The surface this binder covers is the face of a helix, with arginines toward one end and hydrophobic side chains along the middle, together with a neighbouring strand and the C-terminal tail. It belongs to the bacterial UPF0102 protein GXX51_04460, and the binder is a nanobody.

Target sequence: MTASSKNLGAQGEELAARYLSACGYVILERNYRSPGGEIDIIAQDGAATCFIEVKTRRSLAYGQPGEHITREKRRRIIRSAISYLSKRGAAAATRACRFDVVYVIFDGATPGDEPRIELVRNAFTL

Starting nanobody: QVQLVESGGGLVQAGGSLRLSCAASGRTDSIAYNGWFRQAPGKERDIVAAIYGSGGSIYYADSVKGRFTISRDNAKNTVYLQMNSLKPEDTAVYYCNAVGDGGSGKLYLFSWGQGTQVTVSS

Structure prediction before any mutation:
């Protein structure tokens, strides 16, 4: 282990935020917490407010990006998204939204080099 | 594209009961989530209860478990919150919300009602 899993996760989140910005997303908030759960990144992509889960992986252990988000995790994300929108007042009474996932993969293929980053738009449905 | 109207609020003494209704109109056939939130004076809007999709899974905040019941009548496009054993700390504006398909792939529309006041006196 070159770094703890906690340190790797924080590193992955920062890389994801930078990657999203480079893709034209406007970062609105990070590490949003509510009684119902939490959301790693909230960002605007055009007309859509995106609620984004960041998944950090070591490629040494497992296969491809695209792993399912469990039904329970999806429910927590949606509850937190609703909490976030509720604090925006009446102007957010109807808002177009999307759920994305960013995979950050430290696969060791290029030691000391950048990890692979994969953005999956519309990664799951409710 | 979904309009929500809450009703059933009012003044009630502690220990009493109220039943809130949230009537939906518009594109109601695509609703995947219904929830109740509340906002007490000076506080943030917090989740109270939620009911999900075709499975009907239900969530309750710890502060209302055993006292409040969420239900949905699909024939009437209405979601209910039965509130029993009411306490003064339940005093708040209660809002319903819905999340549904926005008709553009997987874009979702989050909709809120205007709110209904619940006041619980000691």
């Amino acid at each position: 282990m070159t770094a703890s899993s906690k340190n790797l996760g924080a590193q992955g989140e920062e890389l994801a935020a930078r990657y999203l910005s480079a893709c034209g997303y406007v970062i609105l908030e990070r590490n949003y917490r509510s009684p119902g759960g939490e959301i790693d990144i909230i960002a605007q992509d055009g007309a859509a407010t995106c609620f984004i889960e960041v998944k950090t992986r070591r490629s040494l252990a497992y296969g491809q990006p695209g792993e399912h988000i469990t039904r329970e995790k999806r429910r927590r994300i949606i509850r937190s998204a609703i909490s976030y929108l509720s604090k925006r007042g009446a102007a957010a009474a109807t808002r177009a939204c999307r759920f994305d996932v960013v995979y950050v993969i430290f696969d060791g293929a290029t030691p000391g080099d950048e990890p692979r980053i994969e953005l999956v738009r519309n990664a799951f449905t409710l | 594209q979904v309009q929500l109207v809450e009703s059933g609020g009012g003044l009630v003494q502690a220990g009493g009961s109220l039943r809130l209704s949230c009537a939906a109109s518009g594109r109601t056939d695509s609703i995947a989530y219904n929830g109740w939130f509340r906002q007490a004076p000076g506080k943030e809007r917090d989740i109270v209860a939620a009911i999900y999709g075709s499975g009907g899974s239900i969530y309750y905040a710890d502060s209302v478990k055993g006292r409040f019941t969420i239900s949905r009548d699909n024939a009437k496009n209405t979601v209910y919150l039965q509130m029993n054993s009411l306490k003064p700390e339940d005093t708040a504006v209660y809002y319903c919300n819905a999340v549904g398909d926005g008709g553009s792939g997987k874009l979702y529309l989050f909709s809120w009602g205007q709110g209904t006041q619940v006041t619980v006196s000691s």

All structures and binding outcomes here are computed, not measured. Numbering is sequential along each chain, rather than by an antibody scheme. Mutations are always in the binder, and each mutant is compared with the parent sequence, the best design so far.

We begin with L107I and S111L in CDR3, where Leu107 rests on target Arg98 and Ser111 only grazes target Thr94. Predicted binding stays about level, so the parent sequence stands. Ile107 shifts to target Ala96 and Leu111 finds no steady partner, suggesting that one small contact replaces another.

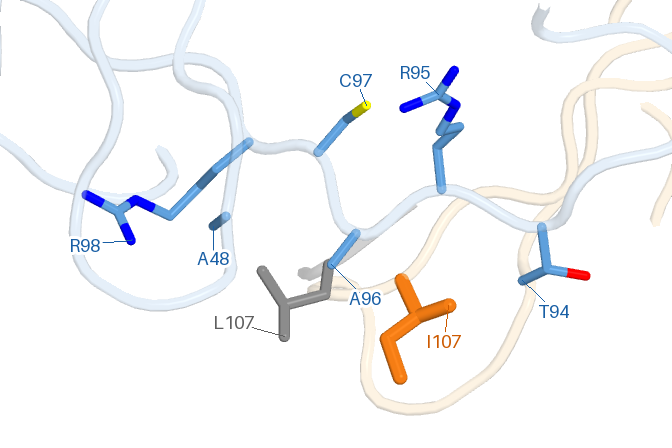
L107I near target Ala96 and Arg98, with the old side chain gray, the new one orange and target residues blue. Here and below, any dashes link polar atoms that lie close in one sampled model; a bond that most other predictions lack is treated as absent in the text.

Next come Y52D and F110L. Tyr52, in CDR2, lies against target Arg75 and hydrogen-bonds to Arg79. Phe110, in CDR3, sits among target Ile78, Ala81, Ile82, Leu85, Cys97 and Phe99. Binding drops steeply in the model. The mutant cannot be placed reliably on the target, so no new contacts are available to explain the loss.

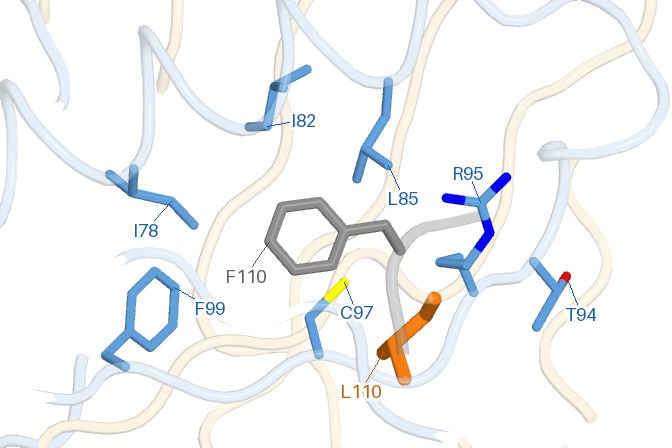
F110L laid onto the earlier pose, near target Ile82, Leu85 and Phe99.

Consider S57D with K106G. Ser57, in CDR2, hydrogen-bonds to target Arg75, and Lys106, in CDR3, leans on target Asn122. The pair improves predicted binding and enters the parent sequence. Asp57 forms salt bridges with target Arg71 and Arg75, while the backbone of the binder's Gly105 reaches target Asn122. A carboxylate plausibly suits this basic patch, though removing the lysine may also help.

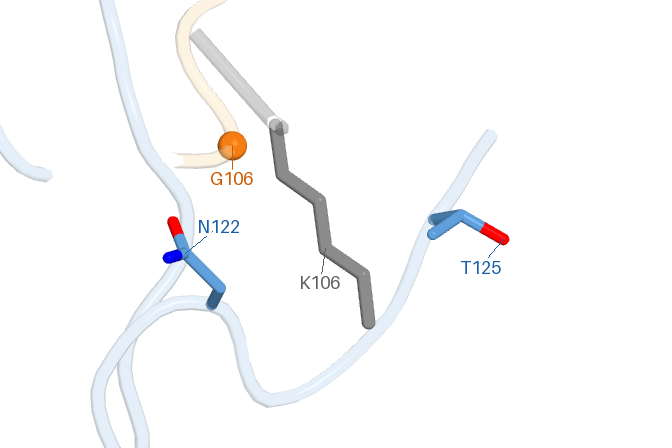
K106G near target Asn122 and Thr125.

Now take A32V with F110L. Ala32, in CDR1, touches target Leu126, and Phe110 lies between the target's helix and strand. Once these are introduced, the modelled interaction strengthens greatly, and both are carried forward. Val32 offers Leu126 more hydrophobic surface. Leu110 touches fewer residues than phenylalanine but keeps target Ile82, Leu85 and the backbone hydrogen bond to Arg95. Either may fit more snugly. In hindsight, Y52D is the likelier cause of the earlier drop, although the parent sequence differed.

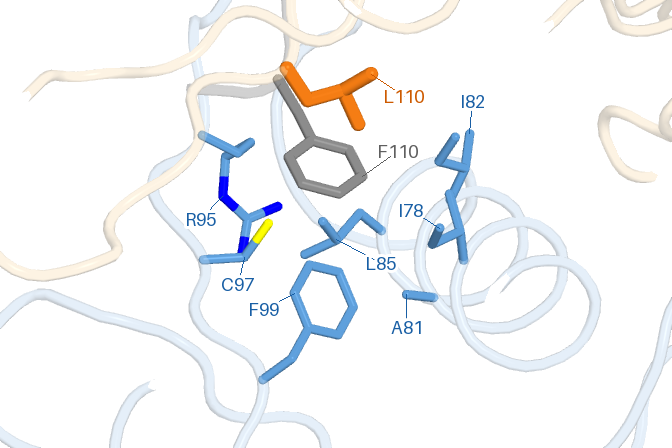
F110L among target Ala81, Ile82, Leu85 and Phe99.

Y108T and L110S both fall in CDR3. Tyr108 pairs its backbone with target Cys97, packs against Phe99 and Leu126, and hydrogen-bonds to Leu126's backbone. Leu110 covers target Ile82 and Leu85. Predicted binding heads sharply downward. Thr108 merely brushes target Arg95, and Ser110 has no lasting contact. Small polar side chains probably cannot fill this hydrophobic site or hold the loop against the strand.

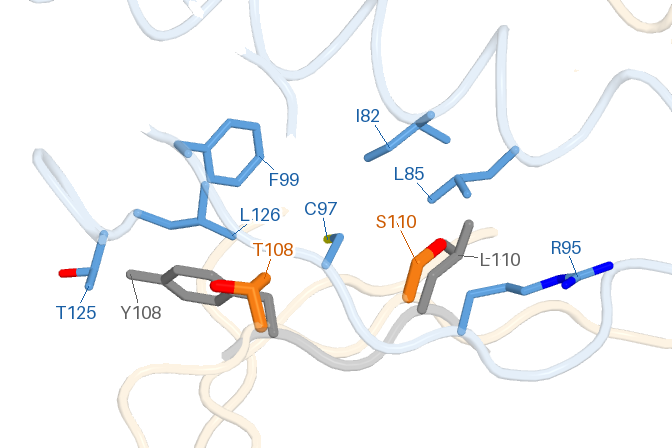
Y108T and L110S near target Ile82, Leu85, Cys97 and Phe99.

The next mutant combines Y33E and Y52D. Tyr33, in CDR1, covers target Ile78 and Ile82, while Tyr52 meets target Arg75 and Arg79. Binding falls, according to the model. Glu33 gains a salt bridge to Arg75, but Asp52 scarcely reaches it. The new charge pair apparently cannot repay the packing lost with both rings.

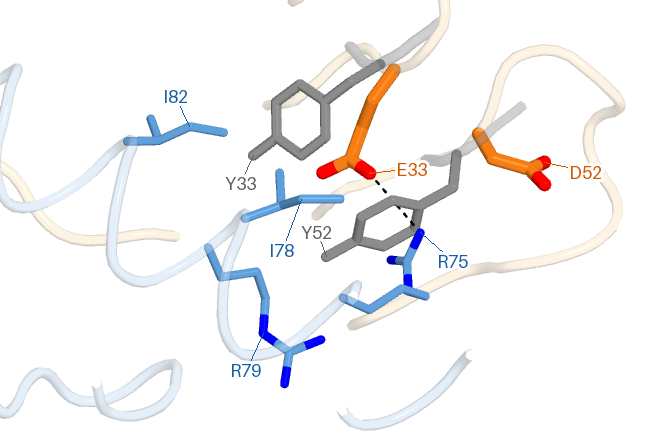
Y33E and Y52D near target Arg75, Ile78, Arg79 and Ile82.

With L109F and L110M, we replace Leu109, which lies over target Thr94 and Ala96, and Leu110, beside target Ile82 and Leu85. Together they impair predicted binding. The new side chains keep the same partners, so the contacts do not explain the decline.

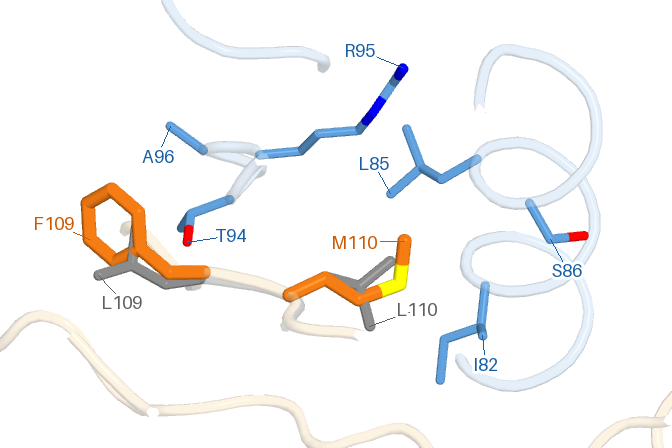
L109F and L110M near target Ile82, Leu85, Thr94 and Ala96.

L107K and L109T replace Leu107, now only skimming target Ala48, Cys97 and Arg98, and Leu109, over target Thr94 and Ala96. The computed interaction weakens greatly. Lys107 makes only glancing contacts, and Thr109 loses Ala96. Reduced cover of the strand may be responsible, along with a positive charge near Arg98.

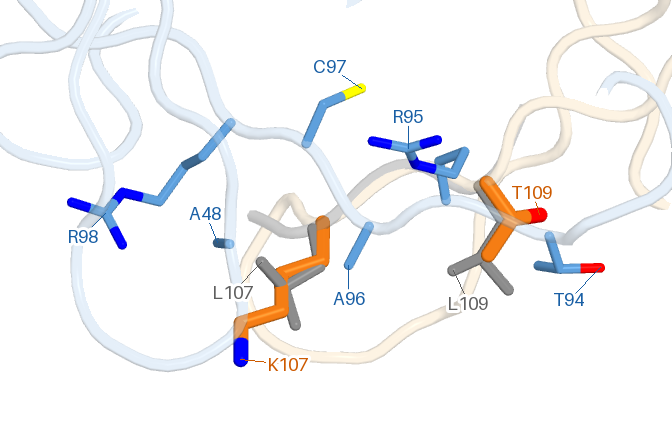
L107K and L109T near target Thr94, Ala96 and Arg98.

Consider D57Q with L109Q. Asp57 forms a salt bridge with target Arg75, and Leu109 covers target Thr94 and Ala96. The predicted direction for binding is downward. Gln57 still touches Arg75 but lacks the charge, Gln109 hardly meets the strand, and the binder's Leu110 loses its backbone bond to target Arg95. Any of these losses could contribute.

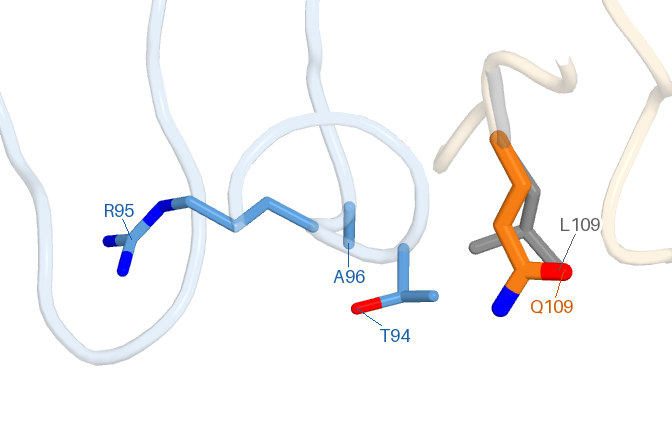
L109Q near target Thr94, Arg95 and Ala96.

G105D and L109G change Gly105, at the fringe near target Arg98 and Asn122, and Leu109, over target Thr94 and Ala96. Modelled binding drops. Asp105 forms no salt bridge, and Gly109 has no side chain to cover the strand, so packing seems to be lost without compensation.

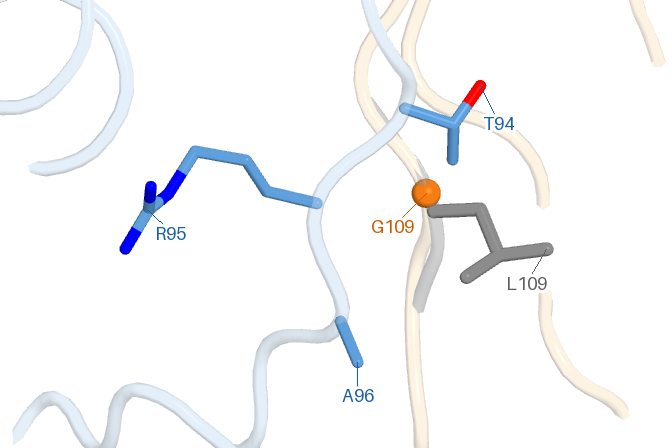
L109G near target Thr94, Arg95 and Ala96.

Y33A and L110W shrink Tyr33, on target Ile78 and Ile82, and enlarge Leu110, on target Ile82 and Leu85. The pair severely impairs predicted binding. Ala33 loses steady contact, and Trp110 keeps Leu85 but not Ile82. The binder's Tyr52 also leaves target Arg75 and Arg79. Perhaps the bulky indole unseats the binder from the helix while alanine leaves a gap.

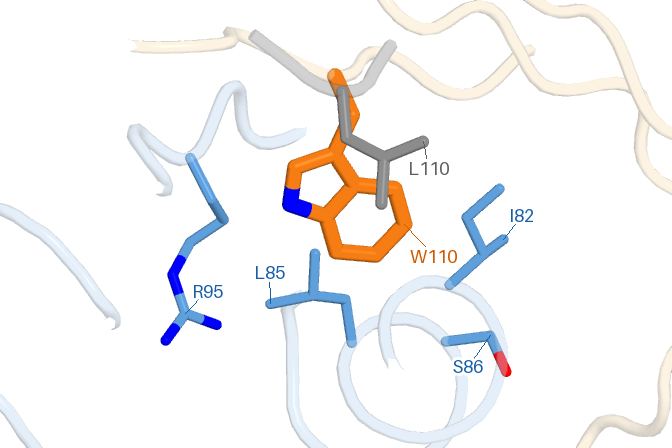
L110W near target Ile82, Leu85 and Arg95.

Y52F and Y108W exchange aromatic rings. Tyr52 hydrogen-bonds to target Arg79, and Tyr108 to the backbones of target Cys97 and Leu126. With these in place, the modelled interaction weakens. Both new rings gain packing, including against target Ile78, but those hydrogen bonds vanish. Extra hydrophobic contact apparently does not make up for them, perhaps especially for the strand pairing.

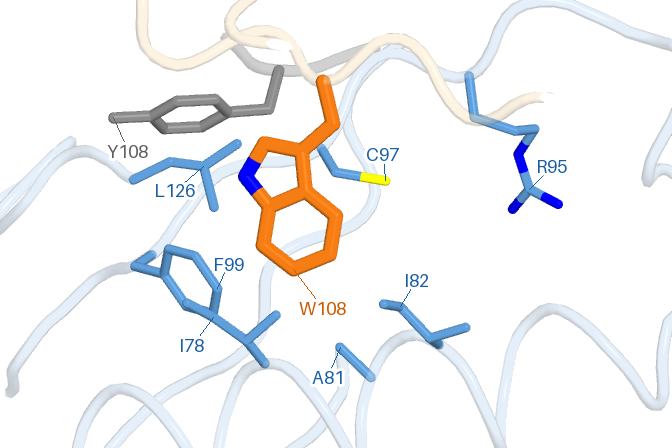
Y108W among target Ile78, Ala81, Cys97, Phe99 and Leu126.

In D57R with L109S, the residues replaced are Asp57, paired with target Arg75, and Leu109, on target Thr94 and Ala96. Predicted binding moves downward. Arg57 brings its positive charge close to Arg75, and Ser109 has no steady partner. Repulsion and lost packing are both plausible causes.

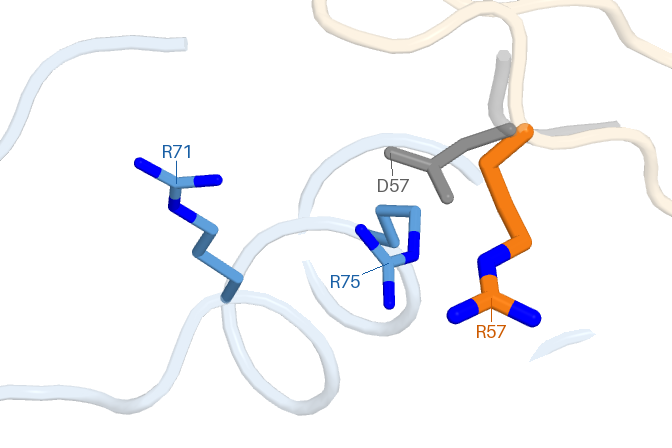
D57R near target Arg71 and Arg75.

Now take N97Q and Y108F. The binder's Asn97, in CDR3, grazes target Ile82, while Tyr108 bonds to the backbones of target Cys97 and Leu126. Binding declines in the model. The binder shifts: Gln97 hydrogen-bonds to target Ser86, Phe108 pairs with Arg95 instead of Cys97, and some packing on the helix is lost. The tyrosine hydroxyl may help fix the loop's register, though the longer glutamine could also drive the shift.

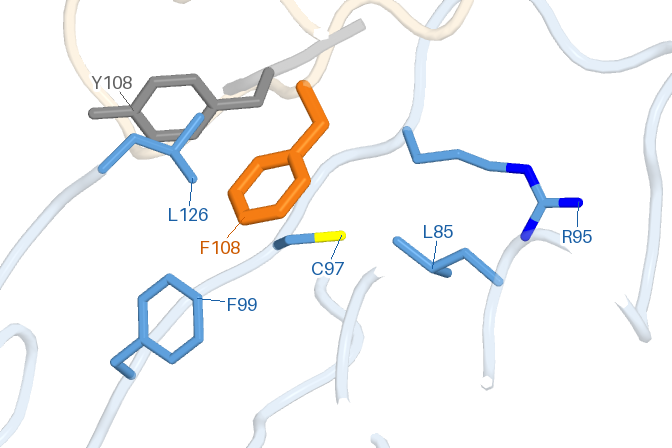
Y108F near target Arg95, Cys97 and Phe99, with the old binder laid onto the new pose.

N97S and G105D alter residues with little contact, Asn97 near target Ile82 and Gly105 near target Arg98 and Asn122. They impair predicted binding. Ser97 still grazes Ile82, and Asp105 holds no contact. Such small differences explain little, although the loop's shape might depend on these residues.

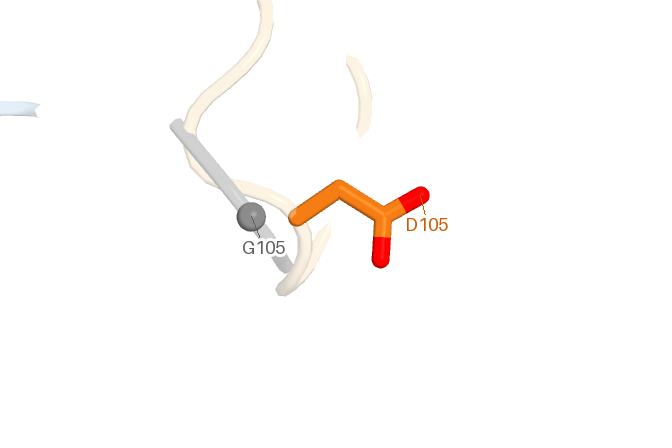
G105D, with no target residue close enough to be drawn.

Y52F and L110N replace Tyr52, against target Arg75 and Arg79, and Leu110, against target Ile82 and Leu85. The computed interaction becomes much weaker. Phe52 packs against target Arg75 and Ile78, but Asn110 only brushes its surroundings and loses the backbone bond to target Arg95. A polar amide in this hydrophobic site is the likelier problem.

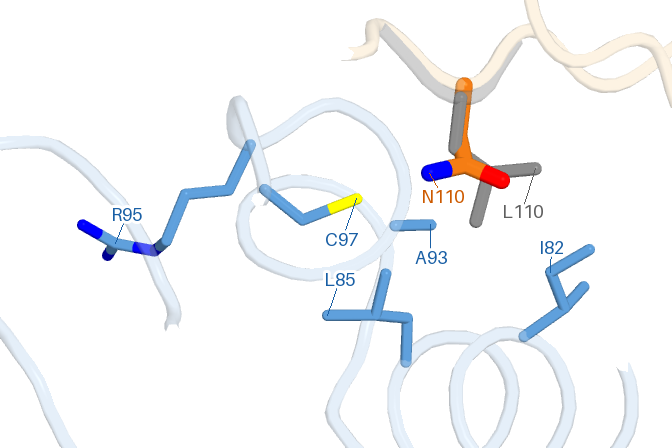
L110N near target Ile82, Leu85 and Arg95.

Consider Y33E with V99L. Tyr33 covers target Ile78 and Ile82, and the binder's Val99, in CDR3, touches target Ile82 and Leu126. Predicted binding moves upward, and both mutations join the parent sequence. Glu33 packs against Ile82, with no salt bridge this time, and Leu99 against Leu126. Framework Phe37 gains target Ser86, while Tyr52 keeps its packing but loses its hydrogen bond to target Arg79. Leucine may fill the space better, but the contacts do not clearly explain the gain.

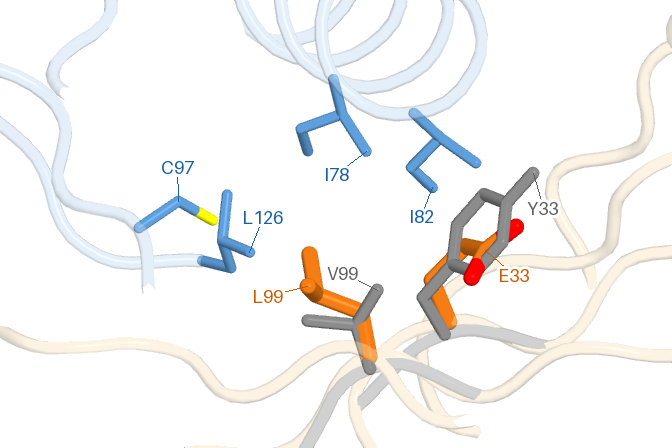
Y33E and V99L near target Ile78, Ile82 and Leu126.

This mutant is the best design overall, carrying A32V, Y33E, S57D, V99L, K106G and F110L. Its interface is modelled with confidence, and it is predicted to bind far better than the starting nanobody.

Final sequence: QVQLVESGGGLVQAGGSLRLSCAASGRTDSIVENGWFRQAPGKERDIVAAIYGSGGDIYYADSVKGRFTISRDNAKNTVYLQMNSLKPEDTAVYYCNALGDGGSGGLYLLSWGQGTQVTVSS

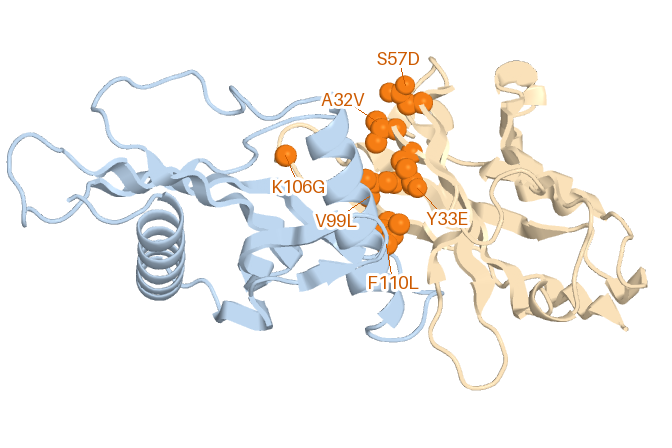
The final complex, with the target pale blue, the binder pale orange and side chains that differ from the start as orange spheres.

What does this target want? Since mutations came in pairs, each preference is an inference. The predictions favor a CDR3 that pairs with the target's strand through Tyr108 and Leu110, with Leu109 between them covering target Thr94 and Ala96. Tyrosine at 108 supplies both a ring for target Phe99 and a hydroxyl for the tail, and leucine at 110 suits target Ile82 and Leu85. Target Leu126 appears to welcome the aliphatic Val32 and Leu99. At target Arg75, the predictions favor an acid at binder position 57 and tyrosine at 52. Glu33 and Gly106 are compatible with this arrangement, and framework Phe37, Ile47 and Trp112 cover more of the helix.

The predictions argue against small or polar substitutes at binder positions 108 to 110, against other large hydrophobic side chains in place of that tyrosine and those leucines, and against aspartate at 52 or 105. They also discourage positive charge at 57 or 107, beside the target's arginines.